# Antibody mutations against an HxlR family regulator

The target is an HxlR family transcriptional regulator from Streptomyces. Its binding site spans a glutamate-rich helix, neighbouring strands and nearby loops.

Target sequence: MMATTPAPRRPVRGSSTRRPLMAALDLFGRRWTLRILWELRDGSLGFRPLQQRCDGMSSSVLHQRLTELRESRLVRRDAGDGYRLTPLGEGACEELRGLHRWAEDWAAELDRTPPDRPGPAA

Starting antibody Fv: VH: QVELVQSGAEVKKPGESLKISCKGSGYISPYARFGWVRQAPGKGLEWMGIIMPRGSKTRYSPSFQGQVTISADKSISTAYLQWSSLKASDTAMYYCATTTAANYALAYWGQGTLVTVSS VL: DIALTQPASVSGSPGQSITISCTGTSSDVSKYVSVSWYQQHPGKAPKLMIYDVSKRPSGVSNRFSGSKSGNTASLTISGLQAEDEADYYCSSLDRTTNISVFGGGTKLTVL

In silico complex, binder last:
Amino acid sequence: MMATTPAPRRPVRGSSTRRPLMAALDLFGRRWTLRILWELRDGSLGFRPLQQRCDGMSSSVLHQRLTELRESRLVRRDAGDGYRLTPLGEGACEELRGLHRWAEDWAAELDRTPPDRPGPAA
Amino acid sequence: QVELVQSGAEVKKPGESLKISCKGSGYISPYARFGWVRQAPGKGLEWMGIIMPRGSKTRYSPSFQGQVTISADKSISTAYLQWSSLKASDTAMYYCATTTAANYALAYWGQGTLVTVSS
Amino acid sequence: DIALTQPASVSGSPGQSITISCTGTSSDVSKYVSVSWYQQHPGKAPKLMIYDVSKRPSGVSNRFSGSKSGNTASLTISGLQAEDEADYYCSSLDRTTNISVFGGGTKLTVL
């Protein structure tokens, strides 16, 4: 049985409360999902070219990820054989770009400030 | 109940600058695109370009690239169309329109702004 | 770069069905994505009638239908009424450039 695609008002991991952020994190945390969104950023791609850009992930995994992304309205079928981002999907990518910038700044901050180490217990 | 209200008609001379606006009210998805469409007197519709208000993602028709500037202010749900130097051939009706978050069809339309450029 | 060709005019009598064609100039049919149809009455803003080839927005009569075969999309209006007299424009997204274009428009006259 395939796992249910996360949705904003469905129960998600670590919470009995329906929280849209947790649904998004579950969706984006699935392997290849963010990579597929990234590879579609410049327009439509067919299944095989998309598979090749994603280092040759299995056809069954790509099919499942595309199904999840279509059910989430982030990706749509194109003229018969292609896939493209919806306006909502392009919006998600733009927000993720902000997270990416923050993550780079975060890494730079950690490089400048050594991580706290717990001292020997008293 | 989405409503797009455009700024009023403009009469200008060649060489003048102009910035017209399109303000949305009601629910408009933050990920909807604002598009601009030109219609010269007695002519058909011409797609000029679109913008997502959240970013710098603007796409222009090749016929309008470098001829106009499309911008937006997300905080007031407003898109703008701007010329630095108007020509007589810019005389036309200019419509704004928005997509939904689902597709690129222009689902909601403003009333149009008539721009007349004459000596 | 894609372009769309429409007949300049079509006419029909009340109660008849008419079809307006929209043909892409490129033989690569995969370039024409998300076909939409717009109705424009004189002096008014366009109104979306069909999107994604065949889907109707809420509030659009089921007398309006859309289809596509190859590089040609069609808008069919059944049970023609006087208020259907207007200009009709098709639009398509160019798959490769993500730029939309309009067809030249078709004037529908109801006789």

All structures and binding outcomes here are computer predictions, not measurements. Numbering runs sequentially along each chain, and each step is compared with the best design so far, the incumbent.

## Step 1: heavy-chain M52S and light-chain N98S

Q: Heavy-chain Met52 grazes target Glu90, Gly91 and Glu94, while light-chain Asn98 hydrogen-bonds to target Arg84. What would you expect two serines to do to binding, if anything?

A: Probably weaken it, so the incumbent stays. The variant has no reliable modelled structure. Shorter side chains may lose those contacts, but neither mutation can be blamed alone.

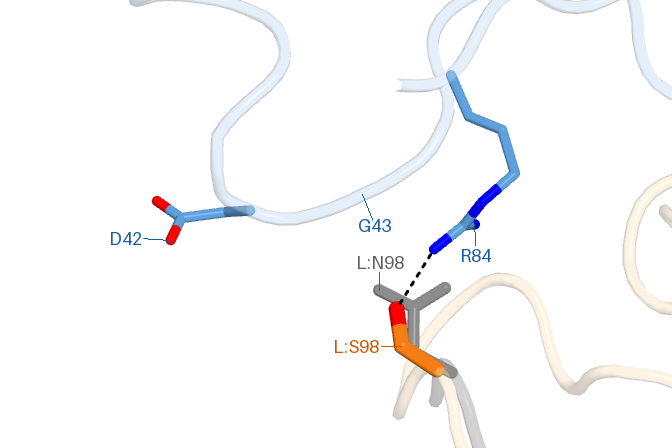
Light-chain N98S, with the old side chain gray, the new one orange, and target Asp42, Gly43 and Arg84 blue. The close-ups each come from a single predicted structure, whose polar contacts are dashed; the text counts only contacts that most of the models share.

## Step 2: heavy-chain Y104F

Q: Heavy-chain Tyr104 rests against target Pro87 and hydrogen-bonds to Glu90. Does removing its hydroxyl improve, impair or maintain binding?

A: It likely maintains it, and tyrosine stays. Phenylalanine loses the hydrogen bond but contacts target Arg84, Thr86, Pro87 and Glu90, suggesting that the ring matters more than the hydroxyl.

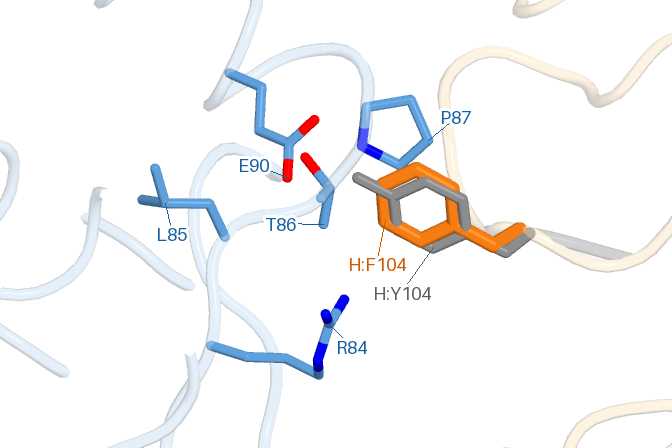
Heavy-chain Y104F with target Arg84, Thr86, Pro87 and Glu90.

## Step 3: heavy-chain R33W

Q: Heavy-chain Arg33 lies against target Pro87 and forms a salt bridge with Glu90. Would you expect tryptophan to loosen the binder's hold?

A: No, the predicted hold tightens, and R33W is carried forward. Tryptophan keeps the proline contact, while heavy-chain Lys57 gains a salt bridge to target Glu90. A broad aromatic face probably suits proline's nonpolar ring, especially when another residue can pair with the acid.

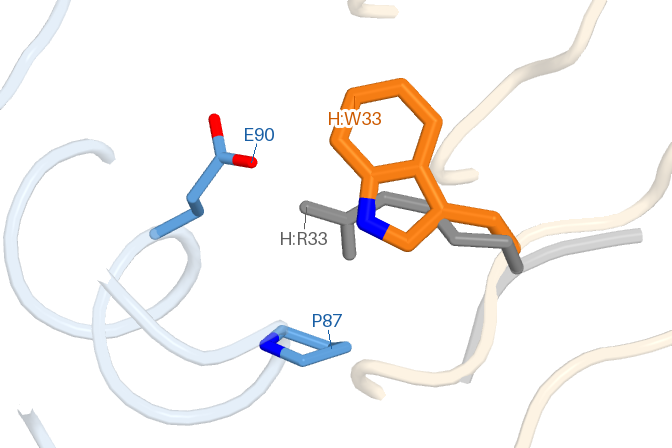
Heavy-chain R33W with target Pro87 and Glu90.

## Step 4: heavy-chain Y104M

Q: Heavy-chain Tyr104 still meets target Pro87 and hydrogen-bonds to Glu90. Does methionine make this a better binder?

A: No, a far worse one is predicted, and tyrosine stays. No dependable binding arrangement emerges. Since phenylalanine is tolerated, the likely problem is replacing a flat, rigid ring with a flexible chain.

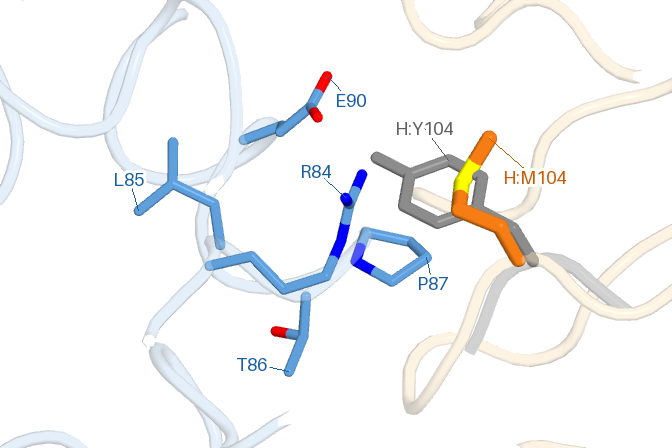
Heavy-chain Y104M with target Arg84, Thr86, Pro87 and Glu90.

## Step 5: heavy-chain G55Y and light-chain R95S

Q: Heavy-chain Gly55 scarcely reaches target Glu94, and light-chain Arg95 leans on target Ser44. What would you expect tyrosine and serine, respectively, to do to binding?

A: Probably strengthen it, and both join the incumbent. Tyrosine lies across target Gly91, Glu94 and Glu95, hydrogen-bonding to Glu95 and the Gly91 backbone. Serine makes a backbone-to-backbone hydrogen bond with target Ser44. Heavy-chain Lys57 gains a salt bridge to target Glu94, while heavy-chain Arg54 loses its bridge to target Glu95.

The ring plausibly fills space that glycine leaves open on the target helix, but the two mutations' contributions cannot be separated.

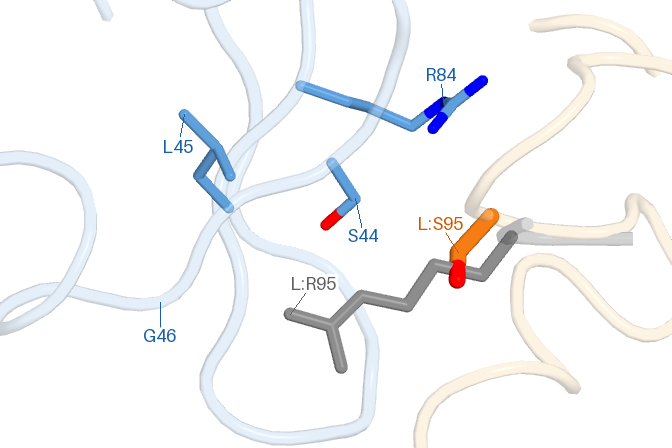
Light-chain R95S with target Ser44, Leu45, Gly46 and Arg84.

## Step 6: light-chain V33Q

Q: Light-chain Val33 sits against target Asp78. Would you estimate that glutamine improves, impairs or maintains binding?

A: It likely maintains it, leaving the incumbent unchanged. Glutamine touches the same aspartate, to which light-chain Ser34 gains a hydrogen bond. That bond may only repay the cost of displacing water.

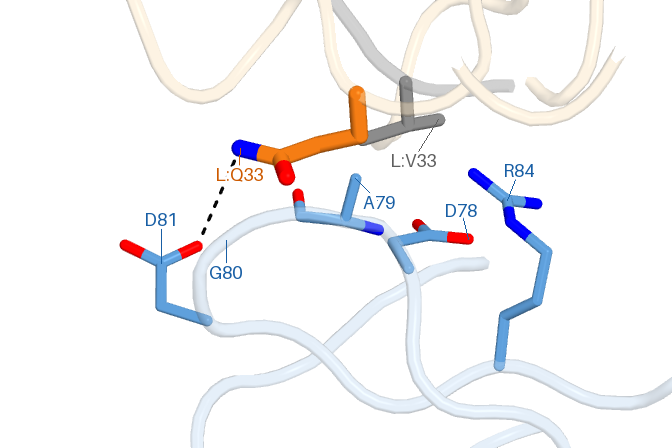
Light-chain V33Q with target Asp78, Ala79, Gly80 and Arg84.

## Step 7: heavy-chain A101F

Q: Heavy-chain Ala101 shares a backbone-to-backbone hydrogen bond with target Leu88. Would phenylalanine loosen the hold?

A: No, the modelled hold is about the same, and alanine stays. The bond persists, and the ring adds contacts with target Arg73 and Leu88. This position seems to contribute mainly through its backbone.

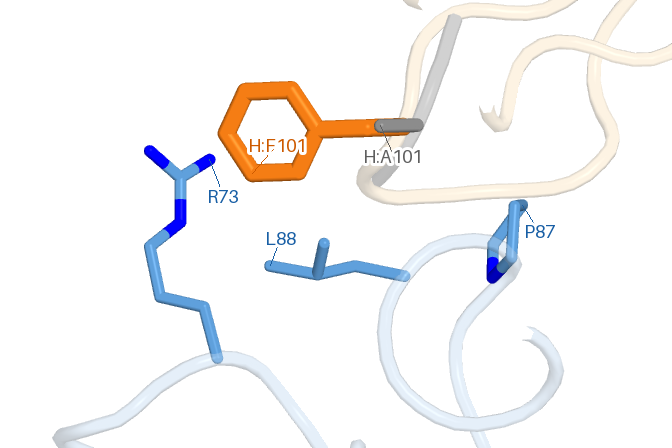
Heavy-chain A101F with target Arg73, Pro87 and Leu88.

## Step 8: light-chain S95E and N98D

Q: Light-chain Ser95 hydrogen-bonds to the backbone of target Ser44, and light-chain Asn98 to target Arg84. Do two acidic replacements make a better binder?

A: No, the prediction is far worse, and neither is kept. Both form salt bridges with target Arg84, and the glutamate also pairs with target Arg76. However, the glutamate lies near target Asp78 and the aspartate near target Glu90. The backbone bond to target Ser44 disappears, as does the bridge from heavy-chain Arg59 to target Glu90.

On this surface of mixed charges, repulsion and lost bonds probably outweigh the new attractions, though either mutation could dominate.

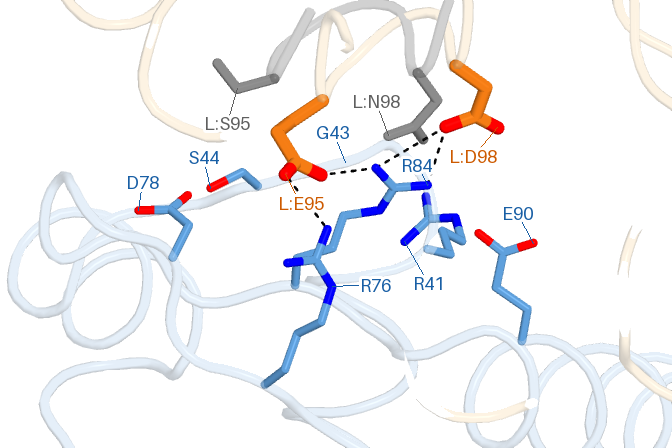
Light-chain S95E and N98D with target Ser44, Arg76, Asp78, Arg84 and Glu90.

## Step 9: light-chain V33G

Q: Light-chain Val33 contacts target Asp78. What, if anything, should removing its side chain do to binding?

A: Probably strengthen it, and V33G enters the incumbent. Glycine only brushes target Asp78 and Ala79, while heavy-chain Tyr104 gains contact with target Arg84. The loop may settle more comfortably, but the contacts do not clearly explain the gain.

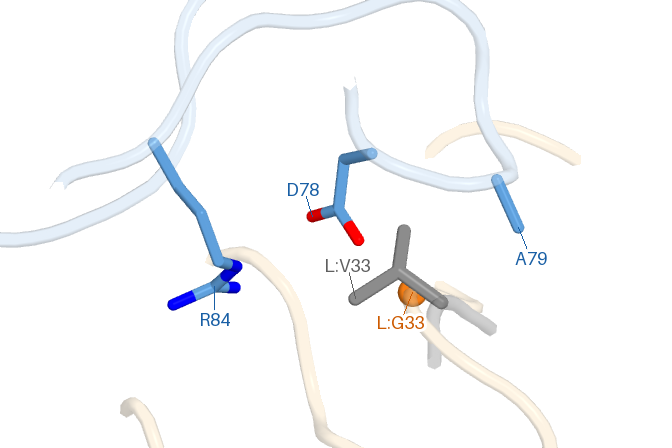
Light-chain V33G with target Asp78, Ala79 and Arg84.

## Step 10: heavy-chain Y31L

Q: Heavy-chain Tyr31 covers target Leu88 and Gly91. Does leucine improve, impair or maintain binding?

A: It likely impairs it, so tyrosine remains. Leucine reaches only target Leu88. Heavy-chain Met52 also loses contact with target Pro87, and heavy-chain Tyr104 with target Arg84 and Thr86. The longer aromatic side chain may help seat the neighbouring loops.

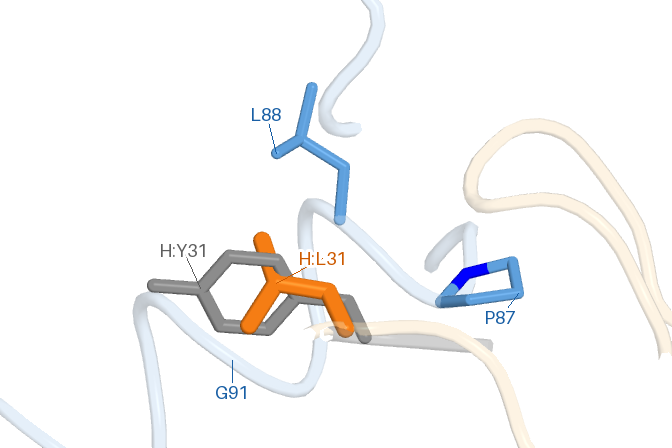
Heavy-chain Y31L with target Pro87, Leu88 and Gly91.

## Step 11: heavy-chain N103R and light-chain Y32D

Q: Heavy-chain Asn103 lightly touches target Arg76 and Pro87, and light-chain Tyr32 skims target Ala79 and Gly80. Would arginine and aspartate, respectively, loosen the hold?

A: Yes, the computed hold loosens, and the incumbent stands. The new arginine approaches target Arg76, and the new aspartate target Asp78. Either like-charge pairing could explain the loss, which occurs despite added light-chain backbone hydrogen bonds to target Arg76, Asp78 and Ala79.

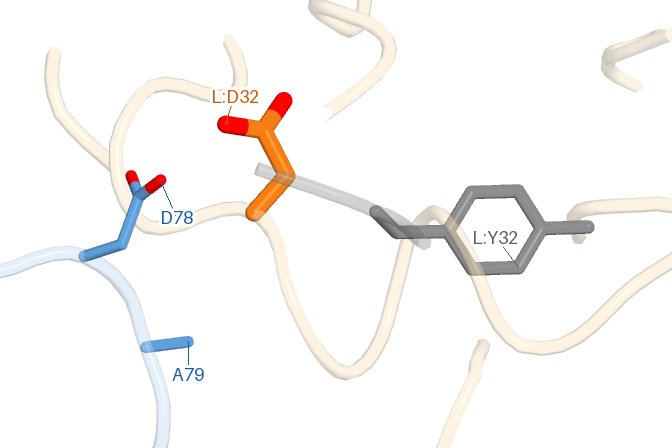
Light-chain Y32D with target Asp78 and Ala79.

## Step 12: light-chain V29N

Q: Light-chain Val29 has only glancing contact with target Gly80. Does asparagine make a better binder?

A: No, predicted binding is much the same, and valine stays. Asparagine makes the same marginal contact, so this position is probably too peripheral for the swap to matter.

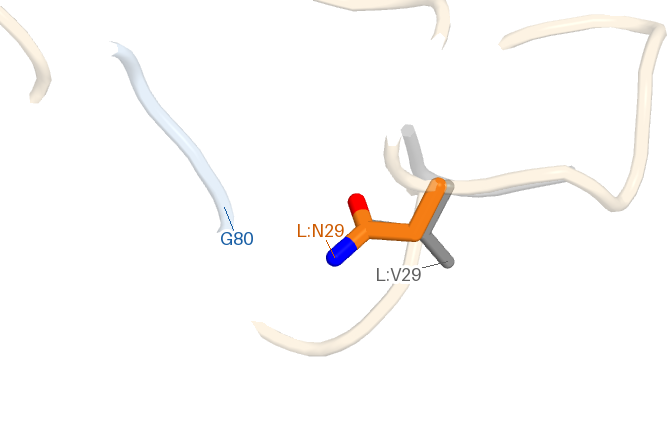
Light-chain V29N with target Gly80.

## Step 13: heavy-chain Y31M and light-chain D52W

Q: Heavy-chain Tyr31 rests on target Leu88 and Gly91, while light-chain Asp52 forms a salt bridge with target Arg76. What would you expect methionine and tryptophan, respectively, to do to binding?

A: Probably weaken it, and both are dropped. Methionine keeps both of tyrosine's partners, while tryptophan lies against target Arg76 without balancing its charge. Heavy-chain Met52 loses contact with target Pro87, and heavy-chain Tyr104 with target Arg84, as with Y31L. The missing tyrosine ring, the missing salt bridge or both may be responsible.

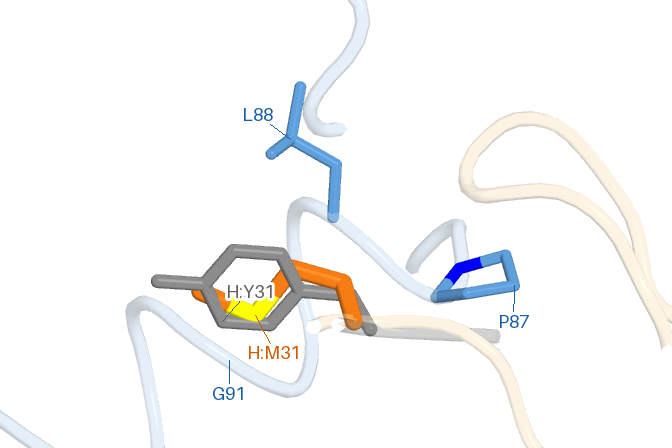
Heavy-chain Y31M with target Pro87, Leu88 and Gly91.

## Step 14: light-chain G33E

Q: Light-chain Gly33 hardly meets target Asp78 and Ala79. Would you estimate that glutamate improves, impairs or maintains binding?

A: It likely maintains it, and glycine stays. Glutamate hydrogen-bonds to target Ser44 and forms a salt bridge with Arg84, but also presses against the negatively charged Asp78. These effects may cancel. Small size alone therefore cannot explain this position's preferences.

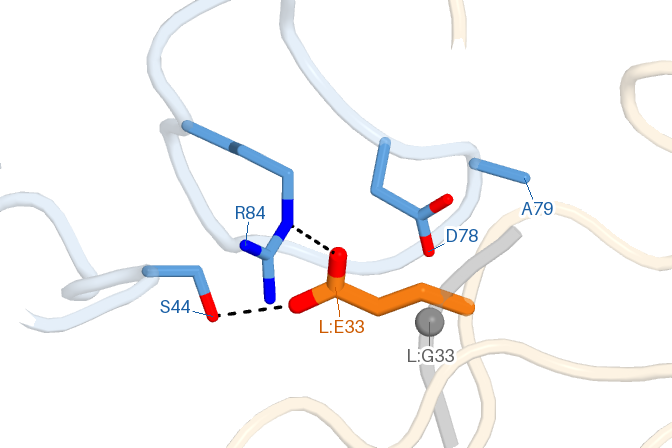
Light-chain G33E with target Ser44, Asp78, Ala79 and Arg84.

## The resulting design

The best design carries heavy-chain R33W and G55Y with light-chain V33G and R95S. It is predicted to bind far better than the start, and its interface is modelled with confidence.

Final sequence: VH: QVELVQSGAEVKKPGESLKISCKGSGYISPYAWFGWVRQAPGKGLEWMGIIMPRYSKTRYSPSFQGQVTISADKSISTAYLQWSSLKASDTAMYYCATTTAANYALAYWGQGTLVTVSS VL: DIALTQPASVSGSPGQSITISCTGTSSDVSKYGSVSWYQQHPGKAPKLMIYDVSKRPSGVSNRFSGSKSGNTASLTISGLQAEDEADYYCSSLDSTTNISVFGGGTKLTVL

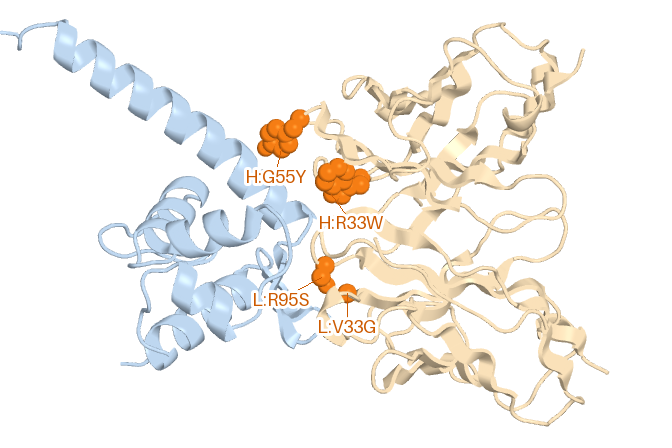
The final complex, with the target pale blue, the binder pale orange and side chains that differ from the start as orange spheres.

## What this target wants

The predictions favor aromatic side chains along the target helix: heavy-chain Trp33 and Tyr104 on target Pro87, and heavy-chain Tyr31 over target Leu88 and Gly91. Phenylalanine also serves at heavy-chain position 104. Heavy-chain Tyr55, spanning target Gly91, Glu94 and Glu95, is favored jointly with light-chain Ser95.

Around these rings, the modelled interface pairs heavy-chain Lys57 and Arg59 with the helix's glutamates, light-chain Asp52 with target Arg76, and neutral light-chain Asn98 with target Arg84, although no step isolates these residues. Alanine suffices for the backbone bond at heavy-chain position 101. At light-chain position 33, glycine outranks valine, and glutamate does about as well as glycine.

The predictions argue against replacing the rings at heavy-chain positions 31 and 104 with nonaromatic chains, and urge caution with added charges near target Arg76, Asp78, Arg84 and Glu90, where attracting one residue can mean repelling its neighbour.